Interviewer: The target is a viral dihydrofolate reductase, with this sequence: MPQTIYTMVLAMTPTGVIGMDCVNADTASTIAPQQIIPWDLPEDLQNFRAITAAVRSPDHITAVLMGRKTYDTVAPRFTKSVFPGRIPIVLSATTKYDLAHPEVIFVDSINPDFLSQYTTVHNIGGANLINNTFNQLVYDELHITHVNHDCALITPESNPARVDMVQLDKLLTNYDKLLVTRQFNGKCSLCNAAITADYNHYKLRK

The starting binder is a nanobody: QVQLVESGGGLVQAEGSLRLSCLVSGDVFSYSLVGWYRQAPGKQREFVARITSDGEIYYADSVRGRFTISKDNSKKTLYLQMGSLQPEDTAVYYCRLQRRRSYWGQGTQVTVSS

Here is the predicted structure of the unmutated complex.
Amino acid sequence: MPQTIYTMVLAMTPTGVIGMDCVNADTASTIAPQQIIPWDLPEDLQNFRAITAAVRSPDHITAVLMGRKTYDTVAPRFTKSVFPGRIPIVLSATTKYDLAHPEVIFVDSINPDFLSQYTTVHNIGGANLINNTFNQLVYDELHITHVNHDCALITPESNPARVDMVQLDKLLTNYDKLLVTRQFNGKCSLCNAAITADYNHYKLRK
Amino acid sequence: QVQLVESGGGLVQAEGSLRLSCLVSGDVFSYSLVGWYRQAPGKQREFVARITSDGEIYYADSVRGRFTISKDNSKKTLYLQMGSLQPEDTAVYYCRLQRRRSYWGQGTQVTVSS
Repeated sequence: MPQTIYTMVLAMTPTGVIGMDCVNADTASTIAPQQIIPWDLPEDLQNFRAITAAVRSPDHITAVLMGRKTYDTVAPRFTKSVFPGRIPIVLSATTKYDLAHPEVIFVDSINPDFLSQYTTVHNIGGANLINNTFNQLVYDELHITHVNHDCALITPESNPARVDMVQLDKLLTNYDKLLVTRQFNGKCSLCNAAITADYNHYKLRK
Repeated sequence: QVQLVESGGGLVQAEGSLRLSCLVSGDVFSYSLVGWYRQAPGKQREFVARITSDGEIYYADSVRGRFTISKDNSKKTLYLQMGSLQPEDTAVYYCRLQRRRSYWGQGTQVTVSS
């Protein structure tokens, strides 16, 4: 097997917000807050799908690594299998399976020996998973969408999920940017402002 | 804990057919990535075909159109129907199951004579 390629795929605000708890979650106030993504960027979603679904050879096996809150956010977007044709892996200390999606692999720790069986592993977040893997994984490529909006309605009560921007900025010093910035258009889901985002693709400098 | 046992190999003439079976012990078969690999003497083990846990099927270019992979979840058995066999298909064929770790069978010899 060739050496596993690790990528990071995420979108974030200038201060590193990638998601937040939904304040006043409906129906059952006893239910833990759901994590939401506070913007609508259709071109970024299309770009995300293109990156994570790319298959270069029939012998390549692609895994998608995510935290539990990210899984809860993305799984409802699929009608059958989560990430069809790929291996969804969810890091969770407490959840061992999802009967609705028995193909999903739940793990309680990042194990490089386990991950090395895959050709490509896409880490799609959330923030805790990203922050905890800066020192555990060497990413060959970074796919980062910079959302050009820092909405004032993101408050501490929403428990925003943040990437450690100090560590990310330090990490980026080892990478070369490969693409001219692609700009996406969308809106803030909180304040409805029109927003833009800039997508950058980075490769680890050899 | 998980064991894989291949069967169905043997000697066959060129243009002939064989069907390989791989019996898997354990409850994880239905939701695992399963596939076939082969290794000719002096060569590296190579991918032949696989079925993902969600049912997507992939073939190596060298076998596409000649080989068919399938599985029976109730029998916990993975199959490889090999048609139009050629001498270059001669190898030890291994089944593989992947979920939280990778498991290999002991292999079954396929020999294609001219």

Numbering is sequential along each chain, with no antibody scheme. Where do the two meet?

Designer: On a patch of target loops and strands. The binder's CDR2 faces target Pro58 to Ile61 and Ser81 to Gly85, with framework Phe47 alongside. CDR1 touches target Ile61 and Pro102, and CDR3 meets Pro102 to Phe106, Gln117 and Tyr118. All structures and outcomes here are computed, and none has been confirmed by experiment. Each variant is compared with the incumbent, the best design so far.

Interviewer: Take Glu56Lys with Tyr59Phe, in CDR2. Binder Glu56 rests on target Gly85, and Tyr59 grazes target Pro58. What happens?

Designer: Predicted binding is far weaker. The variant has no reliable pose, so its contacts can't be read. Reversing the charge at 56 could be responsible, but so could losing the hydroxyl at 59.

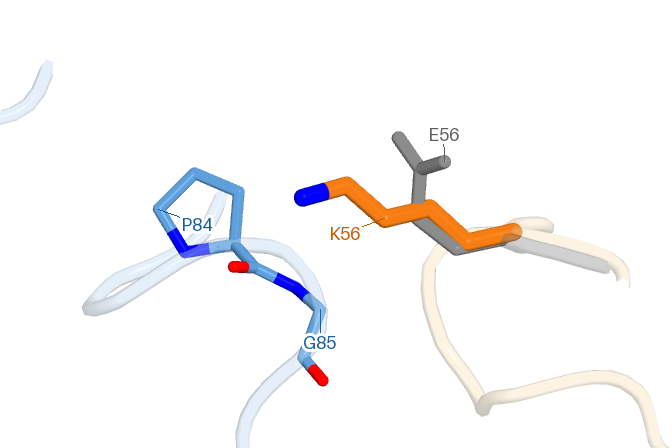
Glu56Lys laid onto the earlier pose near target Pro84 and Gly85, with the old side chain gray, the new one orange and target residues blue. The close-ups each come from a single predicted structure, whose polar contacts are dashed; the discussion ignores those that don't recur across predictions.

Interviewer: What about Leu33Gln with Arg101Phe? Leu33, in CDR1, packs against target Ile61, while Arg101, in CDR3, brushes target Phe114 and Gln117.

Designer: Predicted affinity falls sharply, and no trustworthy complex emerges. A polar amide may be a poor partner for isoleucine, though the edit at 101 could also be to blame.

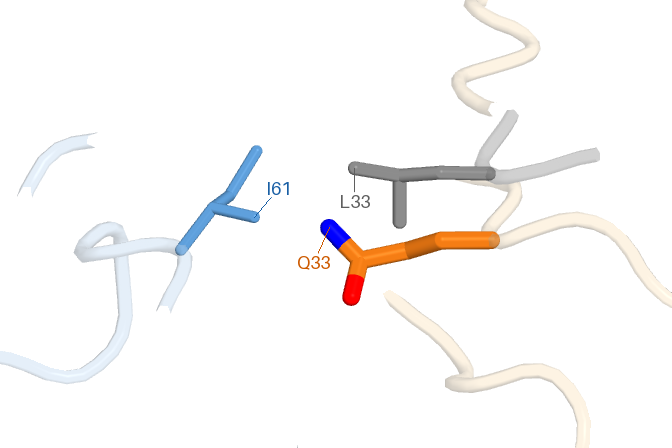
Leu33Gln beside target Ile61.

Interviewer: Glu56Lys now comes with Arg100Tyr. Glu56 lies on target Gly85, and Arg100, in CDR3, hydrogen-bonds to the backbone of target Phe106.

Designer: The pair is expected to hurt badly, with the binder's placement left uncertain. A rigid tyrosine may not reach the backbone as arginine does. Still, both variants carrying Lys56 fare poorly, so neither edit is isolated.

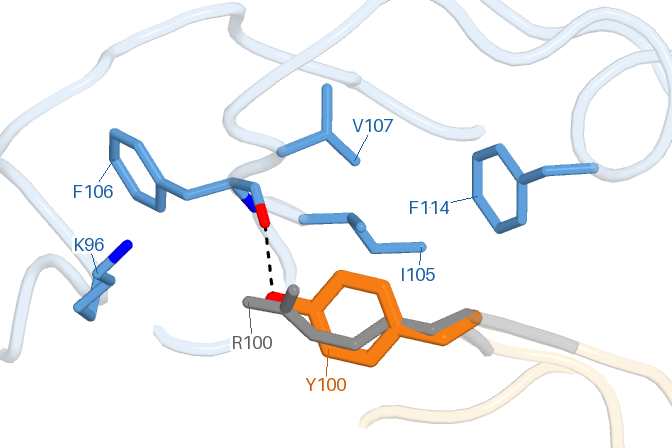
Arg100Tyr with target Lys96, Ile105, Phe106, Val107 and Phe114.

Interviewer: And Arg50Met alone? This CDR2 arginine hydrogen-bonds to the backbone of target Pro58 and His60, and lies against Asp59 and Ile61.

Designer: It is predicted to impair binding severely, leaving no dependable pose. Methionine is long and flexible, but it can't donate hydrogen bonds or complement the nearby aspartate's charge. I infer that this loop needs arginine's polar tip.

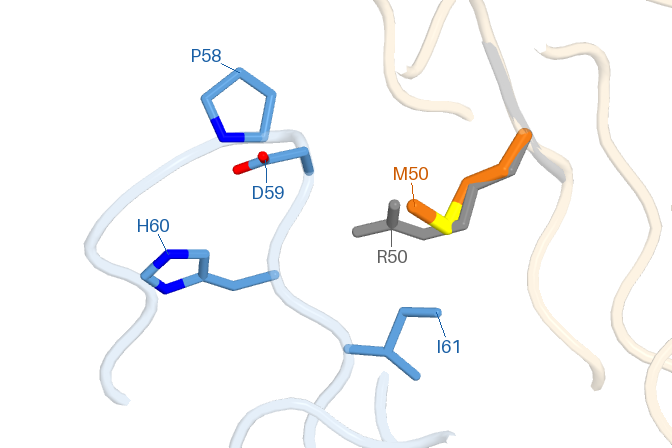
Arg50Met laid onto the earlier pose beside target Pro58, Asp59, His60 and Ile61.

Interviewer: How does Tyr31Phe with Ser102Lys do? Binder Tyr31, in CDR1, sits on target Pro102. Binder Ser102, in CDR3, only just reaches target Gln117.

Designer: Predicted binding is much weaker. Yet Phe31 still sits on the proline, and Lys102 now packs against Gln117, so the contacts don't explain the loss.

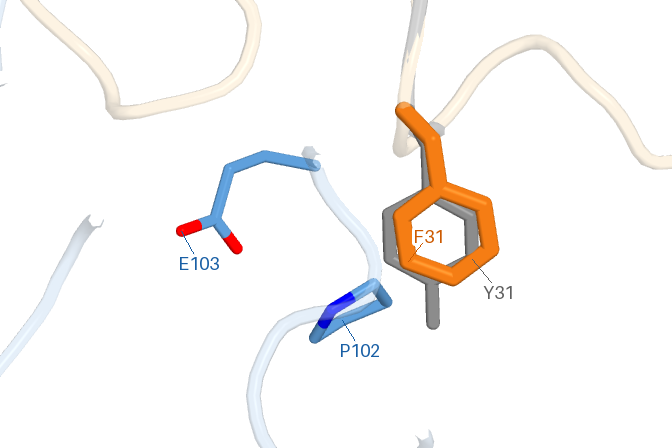
Tyr31Phe near target Pro102 and Glu103.

Interviewer: Suppose the only edit is Arg100Ser, at the residue bonded to target Phe106's backbone.

Designer: Predicted affinity drops steeply, and the binder finds no convincing position. This isolates the arginine's importance. Serine is probably too short to make the bond, and since tyrosine also lacks the charge, both reach and charge may count.

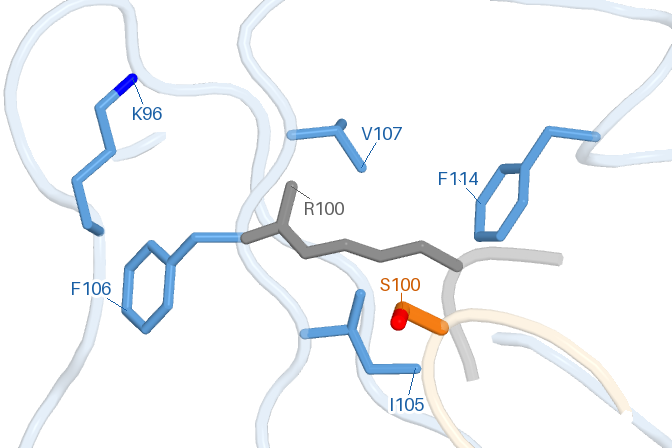
Arg100Ser with target Lys96, Ile105, Phe106, Val107 and Phe114.

Interviewer: Consider Leu33Pro with Arg99His. Leu33 contacts target Ile61. Arg99, in CDR3, hydrogen-bonds to the backbone of target Pro102 and Val104, lies along Ile105, and bonds through its own backbone to Tyr118.

Designer: Together they are expected to hurt a great deal. There is no credible pose to inspect. Histidine is unlikely to span those backbone groups, and proline may distort CDR1 while reducing its packing. Either could be enough.

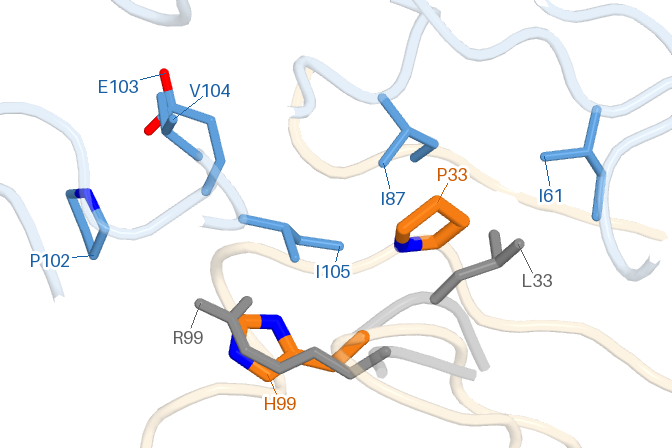
Arg99His and Leu33Pro with target Ile61, Ile87 and Pro102 to Ile105.

Interviewer: What of Arg50His, at the arginine that holds the backbone of target Pro58 and His60 and touches Asp59 and Ile61?

Designer: Predicted binding is far weaker, again without a settled pose. Histidine can donate a hydrogen bond, but it is shorter and mostly neutral. Taken with methionine, that suggests this position needs length and a charged donor together.

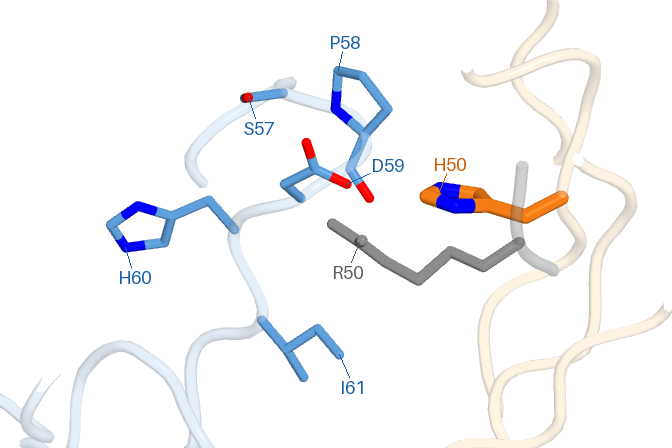
Arg50His beside target Ser57 to Ile61.

Interviewer: Thr52Asn changes a CDR2 residue that makes only a glancing contact with target Gly85. How does it fare?

Designer: Predicted affinity rises, and this variant becomes the incumbent. Asn52 hydrogen-bonds to Gly85's backbone. Glycine leaves its backbone accessible, and the amide probably reaches it better than threonine's hydroxyl does. Binder Leu33 also gains packing on target Ile87, while Asp54 loses its packing on target Pro84, and Tyr58 on target Pro58.

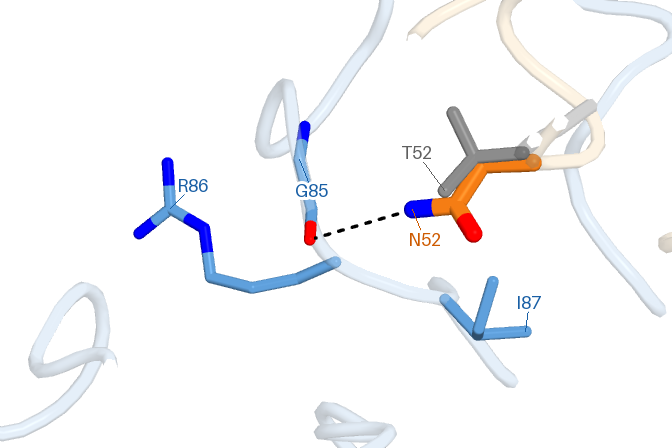
Thr52Asn with target Gly85, Arg86 and Ile87.

Interviewer: With Asn52 in place, take Asp54Glu and Arg101Lys. Asp54, in CDR2, touches target Ser81 and hydrogen-bonds to Gly85's backbone. Arg101 skims target Gln117.

Designer: These are predicted to impair binding heavily, and the pose becomes unreliable. Both edits keep their charge, so geometry may be the issue. Glutamate's extra carbon could misplace the carboxylate, but the lysine can't be excluded.

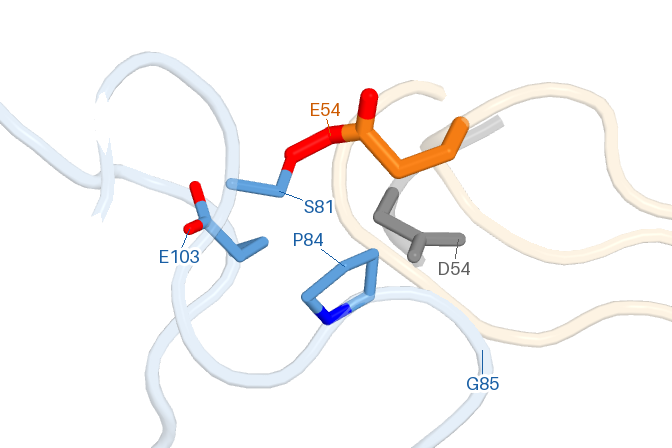
Asp54Glu with target Ser81, Pro84, Gly85 and Glu103.

Interviewer: And Asp54Ser by itself, at that same contact with target Ser81 and Gly85?

Designer: That is expected to hurt greatly, and it gives no pose worth interpreting. Serine is shorter and uncharged. With the glutamate variant, this suggests a need for a carboxylate at aspartate's length, though only serine appears alone.

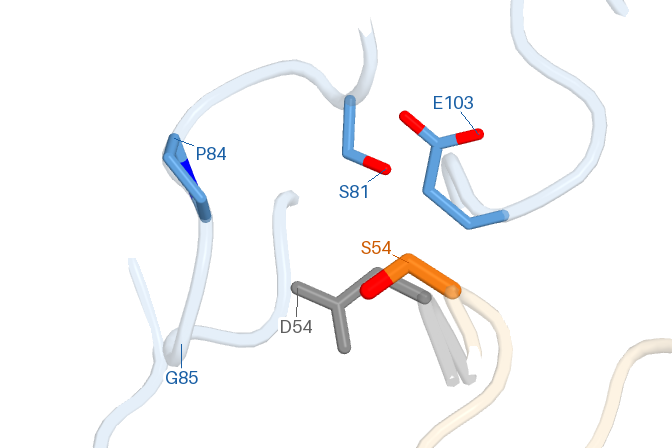
Asp54Ser laid onto the earlier pose near target Ser81, Pro84, Gly85 and Glu103.

Interviewer: How about Tyr31Lys with Gln98Val? Tyr31 covers target Pro102, and Gln98, in CDR3, hydrogen-bonds to target Gln117.

Designer: Predicted affinity falls a long way. Lys31 hardly meets the proline, and Val98 packs on Gln117 and Tyr118 without the hydrogen bond. Binder Ser102 gains bonds to Gln117, but Leu33 loses target Ile87. The new contacts apparently don't make up for the lost ones, though I can't divide the blame between the edits.

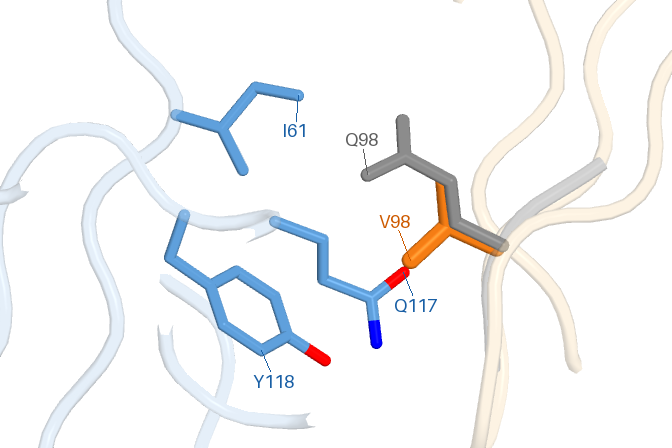
Gln98Val with target Ile61, Gln117 and Tyr118.

Interviewer: What does Gln98Pro do alone, replacing that partner of target Gln117?

Designer: Predicted binding is weaker. Pro98 only brushes target Ile87, Gln117 and Tyr118. Binder Arg99 loses its bond to Val104, Leu33 leaves Ile87, and Ser53 leaves Glu103. In exchange, binder Tyr31, Asp54 and Tyr58 pick up packing on target Glu103, Pro84 and Pro58, respectively. Like valine, proline lacks the amide, which may help keep the neighbouring contacts aligned.

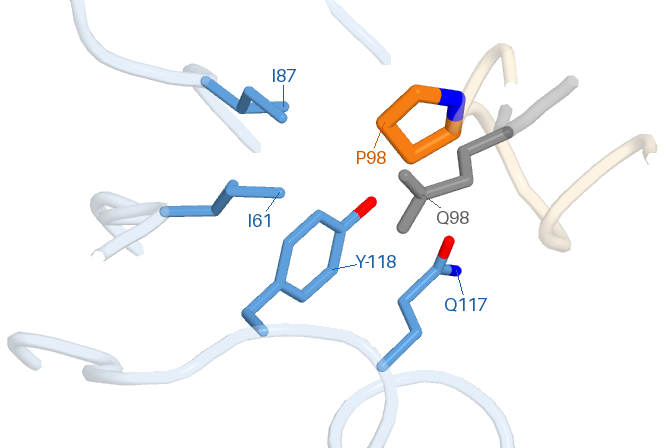
Gln98Pro with target Ile61, Ile87, Gln117 and Tyr118.

Interviewer: Take Glu56Tyr with Tyr59Arg. In the incumbent, Glu56 has only faint contact with target Gly85, as does Tyr59 with target Pro58.

Designer: The pair is predicted to improve binding, and it joins Asn52 in the new incumbent. Tyr56 packs on Gly85, while Arg59 still just grazes Pro58. Binder Tyr58 gains a hydrogen bond to Gly85's backbone, and Asp54 now contacts target Glu103. A flat ring may cover glycine better than a charged glutamate or lysine, but neither edit can take the credit alone.

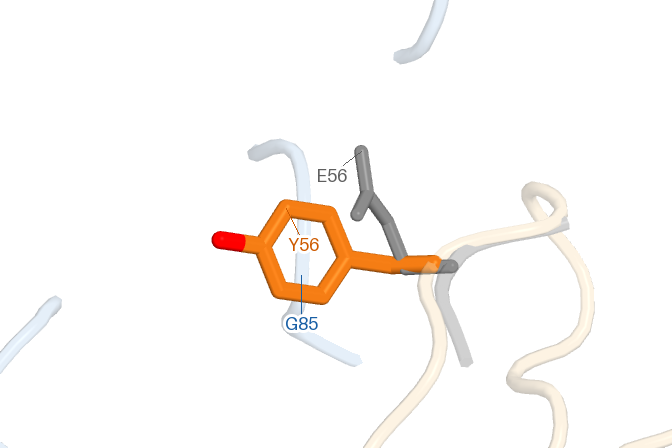
Glu56Tyr beside target Gly85.

Interviewer: And Tyr58Phe? This CDR2 tyrosine packs on target Pro58 and makes that bond to Gly85's backbone.

Designer: Predicted binding is essentially unchanged, so the incumbent stays. Phe58 loses the bond but packs on both Pro58 and Gly85. The hydroxyl seems dispensable, perhaps because the ring's packing compensates.

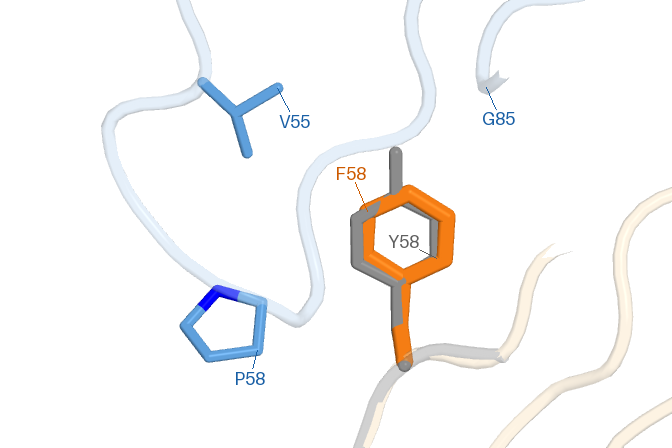
Tyr58Phe with target Val55, Pro58 and Gly85.

Interviewer: Which design is best overall?

Designer: The one carrying Thr52Asn, Glu56Tyr and Tyr59Arg, all in CDR2. Its predicted binding is far stronger than the starting design's, and its interface is modelled with confidence. Its sequence is: QVQLVESGGGLVQAEGSLRLSCLVSGDVFSYSLVGWYRQAPGKQREFVARINSDGYIYRADSVRGRFTISKDNSKKTLYLQMGSLQPEDTAVYYCRLQRRRSYWGQGTQVTVSS

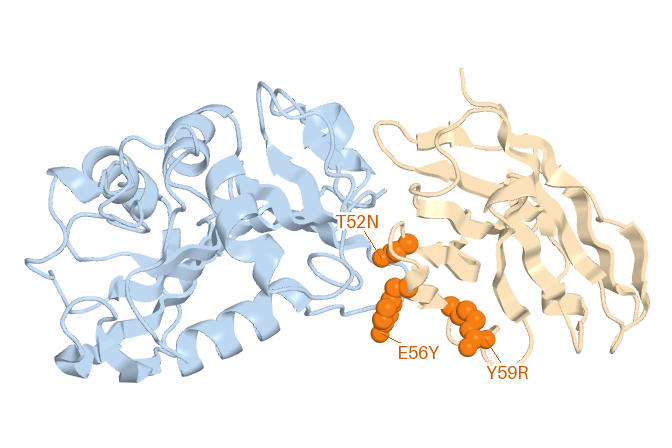
The whole final complex, with the target pale blue, the binder pale orange and side chains that differ from the start as orange spheres.

Interviewer: So what does this target want from a binder?

Designer: The predictions favor side chains that hydrogen-bond to its exposed backbone. Binder Arg50 serves target Pro58 and His60, and Arg100 serves Phe106. Arg99 does the same for Pro102 and Val104, though it is never changed alone. Around target Gly85, they favor the short polar Asn52 and Asp54, plus aromatic rings: tyrosine at 56, seen only together with Arg59, and tyrosine or phenylalanine at 58. Gln98 supplies an amide for target Gln117.

The best design also keeps nonpolar packing, with Leu33 on target Ile61 and Ile87, Tyr31 on Pro102, and Phe47 on Pro58 and Asp59, though no variant isolates these. The predictions argue against shortening or neutralizing Arg50 and Arg100, replacing Asp54, or removing the amide at 98. Less certainly, because the evidence comes from paired edits, they discourage lysine at 56 and replacing Tyr31 or Leu33.